Interviewer: Which surface does this nanobody cover?

Designer: An acidic stretch of helix, loop and strand on the iron-sulfur cluster assembly protein CyaY from Actinobacillus succinogenes. All structures and binding outcomes here are computed, not measured.

Interviewer: The target is: MNVAEFHQNIDQLWDSIEEQLEAQDADADCDRQGSVFTITFDDRSQIVVNKQEPLLELWLASRLGGLHFAWKNNDWVNGQGVRFWDALTEACQAHGEQVSFI

The starting binder, numbered sequentially along its chain, is: EVQLVESGGGLVQAGGSLRLFCAASGFTISSYNTAWLRQAPGKRREWVAYISSNGTILYADSVRDRFTISRDNAKNTVSLQMNSLKPEDTAIYFCAARERRRRGGTRTTLRFAHWGQGTQVTVSS

Backbone model:
């Protein structure tokens, strides 16, 4: 994955996060600024998803802590084999939204 | 002025089919993200199917393979074809819509802004 593919992939991933939250009627707002995508919940807590271009990594910060994902086998996966989409599902639940990502 | 009106609900036997329609007035449905949601007695409202203005389609796991959402821009409607209906599909079905994110904005509120009154679907065993 080159830098251009990295940005295109993550921009599409951000679009998908918004669509899946909206489809499931989640009480959340999204904000994009530079390399940072932020989900804000009704209680004002946040999930942060950001690009780490020098490492070609996707980073996730939530109430559950920080996780770092790399592109392997057409998916974003961390060092323990956890998929980004599954981690985001757990993070949203920790912030009070019962949504599932695919 | 903006309205969504559902129709096509009714009583149907298990294994049967129904088609729901959501008619939009006061706006162009193709510029909006639209969803079907349902609420059974004593349960929270749950999503069923979604179609974005860009054509992305999503389904809840419980209805994938049985339900099909589609949009007819000429008739300004979104429909839900429901096949292989089960008693657990019994609910009031709502159509909801939100205008797609405007170009140039950084913040997006994801809550549906417009809701229909709902149409009852009852599936008997």

Binder Thr56 hydrogen-bonds to target Glu19, and Thr109 grazes target Asp29. Is Thr56→Ile/Thr109→Ser positive, negative or null for affinity?

Designer: Negative, the prediction says. Ser109 hydrogen-bonds to target Asp29, but Ile56 merely rests against Glu19, whose carboxylate probably prefers a polar partner. The start remains the template, our running best.

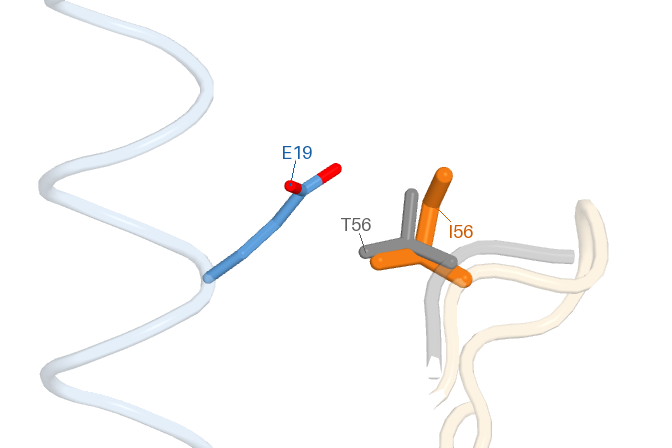
Thr56→Ile is shown with the old side chain gray, the new one orange and target Glu19 blue. Throughout, dashed lines are the polar contacts of just the one model drawn; the text goes by what most predictions agree on, which may be fewer bonds.

Interviewer: Binder Phe112 lies against target Glu22 and Asp25. Does Thr109→Ser/Phe112→Leu enhance binding?

Designer: Yes, predicted binding improves, and this becomes the template. Ser109 makes little contact, while Leu112 and binder Arg111 gain hydrogen bonds to target Asp25. A closer fit to that loop may explain it, though neither substitution is isolated.

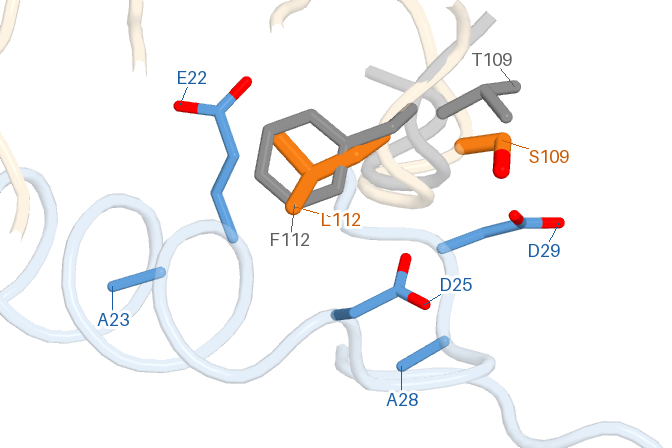
Thr109→Ser/Phe112→Leu appears with target Glu22, Asp25 and Asp29.

Interviewer: Binder Arg107 contacts target Asp29 and Asp31; Arg111 salt-bridges target Asp25 and Asp27. Does Arg107→Asn/Arg111→Tyr bind better?

Designer: No, it is predicted to bind far worse, with no reliable placement. Removing positive charges that face aspartates is the likely cost.

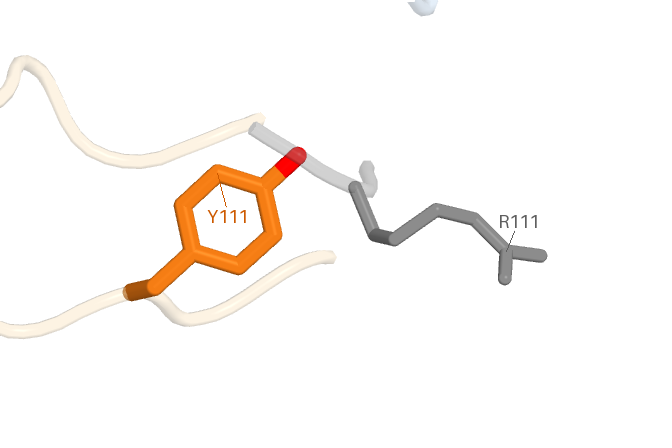
Arg111→Tyr is shown with the old binder overlaid on the new pose.

Interviewer: Binder Thr108 pairs backbones with target Cys30, and Thr56 still meets target Glu19. Which way does affinity move with Thr56→Lys/Thr108→Arg?

Designer: Upward, in the model, so both join the template. Lys56 salt-bridges target Glu19, while Arg108 keeps the pairing and reaches target Glu18 and Glu22. Long, positive side chains seem to suit this acidic helix.

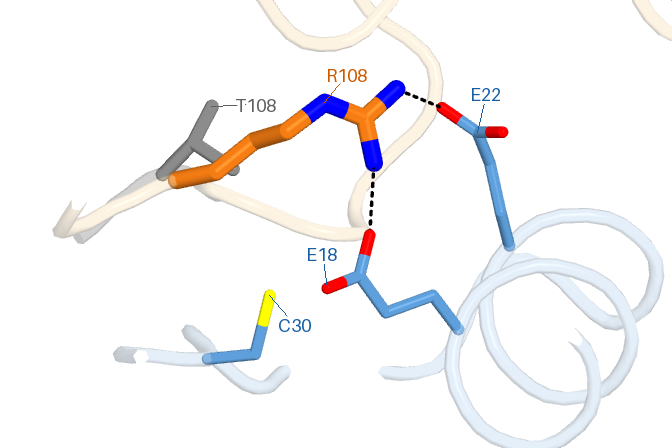
Thr108→Arg appears with target Glu18, Glu22 and Cys30.

Interviewer: Binder Arg101 salt-bridges target Glu18 but sits near target Arg32; Ser109 brushes target Ala28 and Asp29. How do you rate Arg101→Glu/Ser109→Tyr?

Designer: Null, by prediction, so the template stays. Glu101 loses steady contact, and Tyr109 hydrogen-bonds to target Asp27. Binder Arg102 takes over Glu18, perhaps compensating.

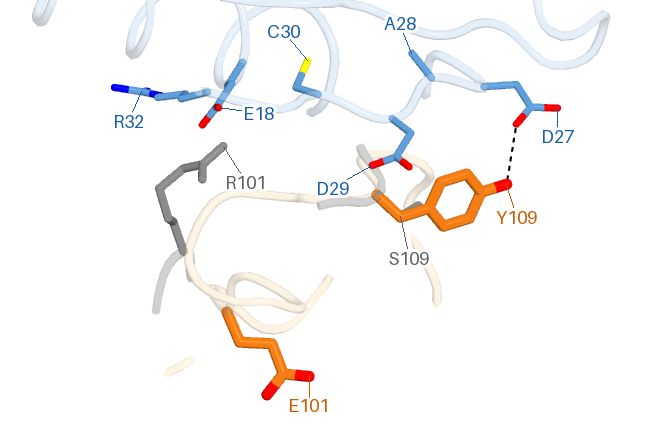
Arg101→Glu/Ser109→Tyr appears with target Glu18, Asp27, Asp29 and Arg32.

Interviewer: Binder Arg108 bridges target Glu18 and Glu22; Leu110 nestles against target Glu18, Leu21, Ala28 and Cys30. Does Arg108→Lys/Leu110→Phe enhance binding?

Designer: No, it reduces predicted binding. Phe110 touches more of the target, but Lys108 misses Glu22. Lysine's shorter reach or the ring's bulk could be responsible.

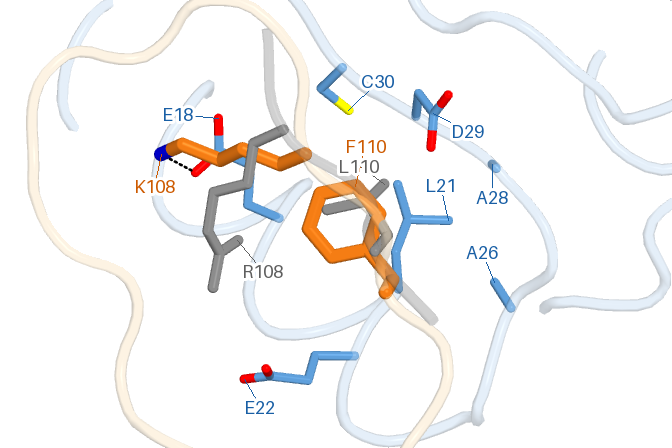
Arg108→Lys/Leu110→Phe appears with target Glu18, Leu21, Glu22 and Cys30.

Interviewer: Binder Arg107 contacts target Asp31, and Arg111 pairs with target Asp27. Does Arg107→Asn/Arg111→Val bind better?

Designer: No, computed binding is far worse, and the pose is uncertain. Both valine and tyrosine fare badly alongside Asn107, again suggesting lost charge.

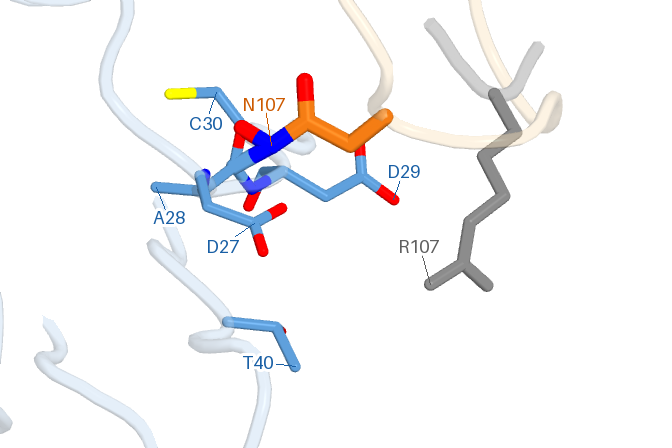
Arg107→Asn appears near target Asp27 and Asp29, with the old binder overlaid on the new pose.

Interviewer: Binder Thr106 pairs backbones with target Arg32, and Leu112 has a backbone hydrogen bond to target Asp25. Where does Thr106→Ser/Leu112→Phe take affinity?

Designer: Sharply downward, in the prediction. Both bonds disappear: Ser106 only skims the strand, and Phe112 leans on target Glu22. The binder's CDR3 loop may be seated less well, through either substitution or both.

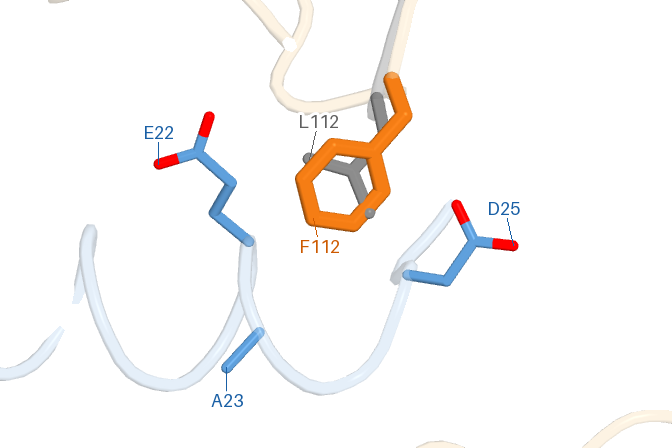
Leu112→Phe appears with target Glu22, Ala23 and Asp25.

Interviewer: Binder Asn33 hydrogen-bonds to target Glu22, and Thr106 has that backbone pairing. How do you rate Asn33→Lys/Thr106→Arg?

Designer: Strongly negative for predicted affinity. There is no dependable pose to explain why, but extra positive charge apparently does not help everywhere.

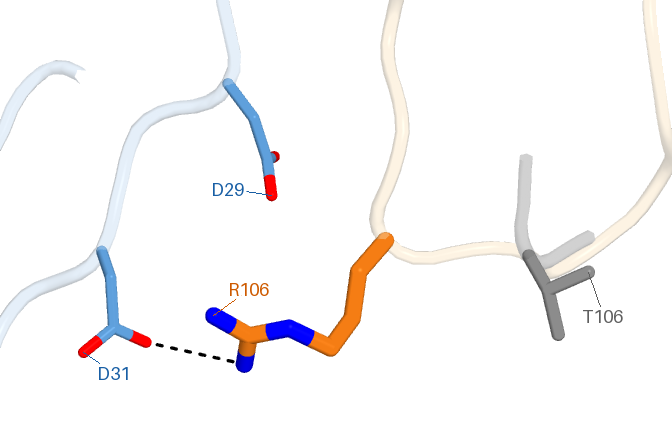
Thr106→Arg appears near target Asp29 and Asp31, with the old binder overlaid on the new pose.

Interviewer: Binder Arg98 hardly reaches target Glu22, while Leu110 lies between target Leu21 and Cys30. Does Arg98→Lys/Leu110→Ser enhance binding?

Designer: Yes, modelled binding improves, and both enter the template. Lys98 settles against Glu22. Ser110 keeps a backbone pairing with target Ala28 and adds a side-chain hydrogen bond to that backbone. This fit may outweigh the salt bridges that binder Arg108 and Arg111 lose to target Glu18 and Asp27.

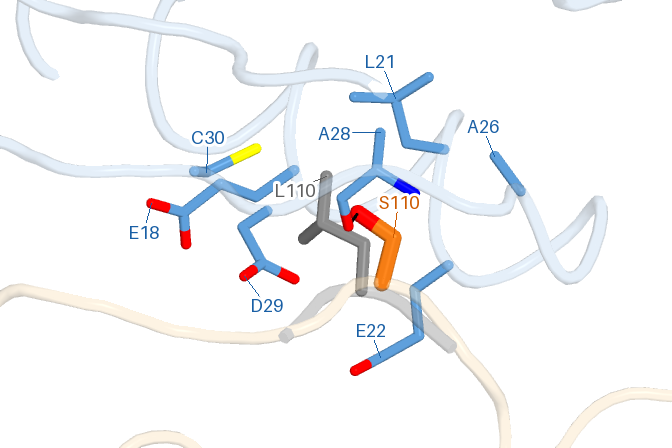
Leu110→Ser appears with target Leu21, Ala26 and Ala28.

Interviewer: Binder Ser30 and Gly105 have no lasting target contact. Does Ser30→Gly/Gly105→Ser bind better?

Designer: No, expected binding stays about the same, and the template stands. Neither replacement engages the target, which probably explains it.

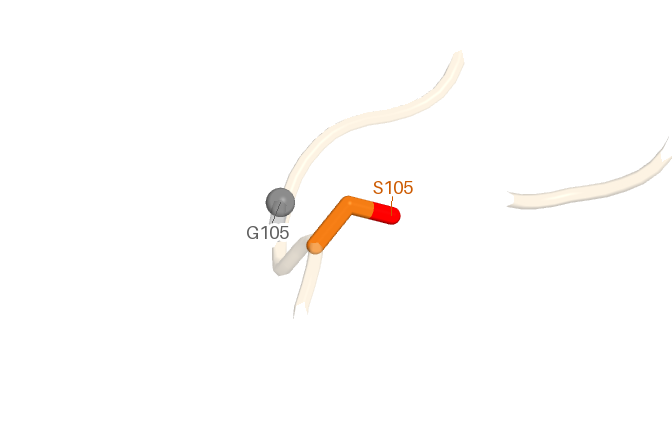
Gly105→Ser is shown with no target residue close enough to draw.

Interviewer: Binder Tyr50 lies along the helix and hydrogen-bonds to target Glu22, which binder Arg108 salt-bridges. Which way does Tyr50→Arg/Arg108→Met move affinity?

Designer: Far downward, by prediction, leaving no trustworthy pose. Replacing both partners of Glu22 plausibly undoes the hold on the helix.

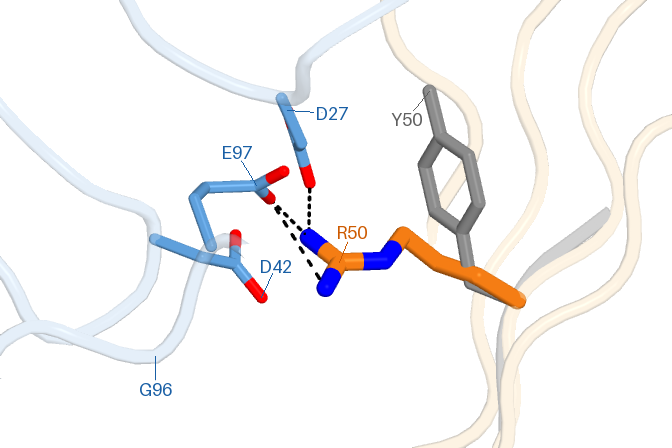
Tyr50→Arg appears near target Asp27, Asp42 and Glu97, with the old binder overlaid on the new pose.

Interviewer: Binder Lys56 and Arg101 salt-bridge target Glu19 and Glu18, respectively. Is Lys56→Arg/Arg101→Pro positive, negative or null?

Designer: Null, in the model, so neither is kept. Arg56 bridges target Asp15 and Glu19. Pro101 gives up Glu18 but also avoids repulsion from target Arg32, so the effects may cancel.

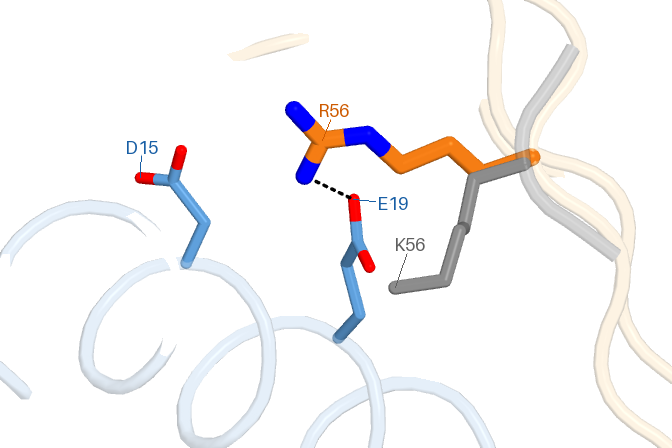
Lys56→Arg appears with target Asp15 and Glu19.

Interviewer: Binder Ser110 hydrogen-bonds to target Ala28, and Leu112 to target Asp25. Does Ser110→Ala/Leu112→Phe enhance binding?

Designer: No, predicted binding is essentially unaltered, and the template stays. Ala110 loses the hydroxyl's bond but retains the backbone pairing, and here Phe112 keeps the Asp25 bond. Those backbone bonds may matter more than the exact side chains.

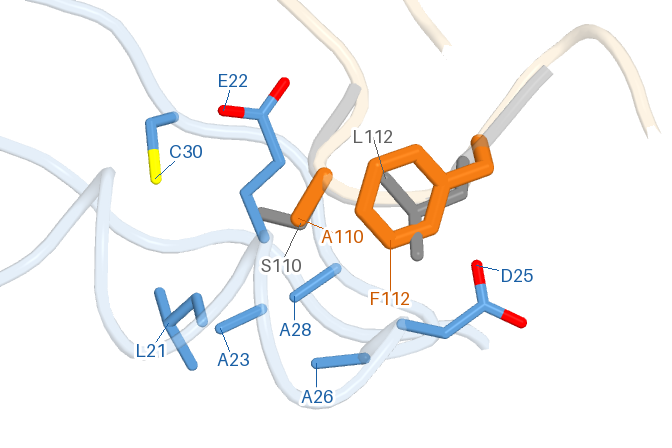
Ser110→Ala/Leu112→Phe appears with target Leu21, Glu22, Asp25 and Ala28.

Interviewer: Binder Arg107 salt-bridges target Asp29, which binder Ser109 only brushes. Does Arg107→Ile/Ser109→Gln bind better?

Designer: No, it is expected to bind far worse, with no settled placement. Every design lacking Arg107 shares that fate, suggesting its charge matters, although it never changes alone.

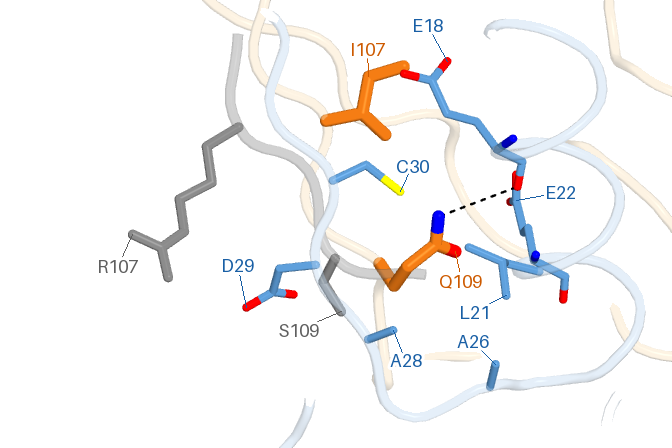
Arg107→Ile/Ser109→Gln appears with target Glu22, Ala28, Asp29 and Cys30.

Interviewer: Binder Arg108 holds target Glu22 and Cys30, and Leu112 meets target Asp25. Where does affinity go with Arg108→Tyr/Leu112→Lys?

Designer: Steeply downward, as computed. The new contacts are too uncertain to read, but losing the positive charge beside Glu22 is a plausible cause.

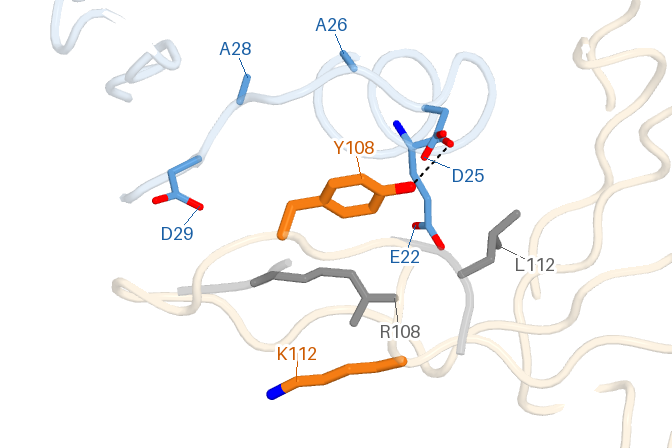
Arg108→Tyr/Leu112→Lys appears near target Glu22 and Asp25, with the old binder overlaid on the new pose.

Interviewer: Which design comes out best?

Designer: The one carrying Thr56→Lys/Arg98→Lys/Thr108→Arg/Thr109→Ser/Leu110→Ser/Phe112→Leu. It is predicted to bind far better than the start, with a confidently modelled interface: EVQLVESGGGLVQAGGSLRLFCAASGFTISSYNTAWLRQAPGKRREWVAYISSNGKILYADSVRDRFTISRDNAKNTVSLQMNSLKPEDTAIYFCAAKERRRRGGTRRSSRLAHWGQGTQVTVSS

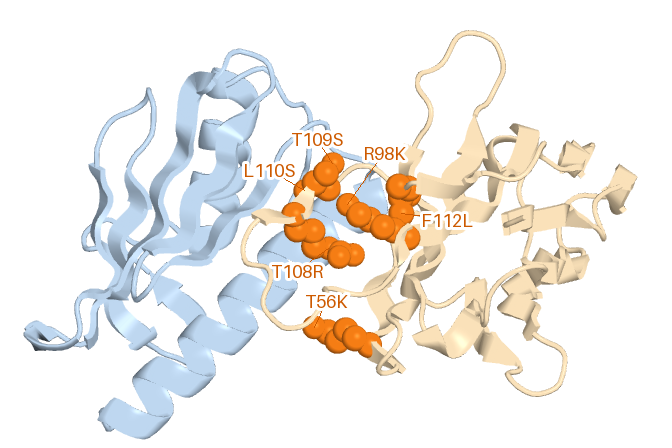
The final complex shows the target pale blue, the binder pale orange and the changed side chains as orange spheres.

Interviewer: What does this target want from a binder?

Designer: The predictions favor positive side chains placed against its carboxylates: binder Lys56 at target Glu19, Arg108 at Glu22, Arg107 at Asp29 and Arg111 at Asp25. Binder Asn33 and Tyr50 supply hydrogen bonds to target Glu22, while framework Arg45, Trp47 and Trp115 cover the helix end and loop.

They also favor a small residue at binder position 110, and preserved backbone bonds from positions 108, 110 and 112 to target Cys30, Ala28 and Asp25. Binder positions 30, 101 and 105 look tolerant. Since substitutions come in pairs, individual roles remain inferences, but the predictions argue against removing the arginines at 107, 108 and 111, or adding charge without regard to fit.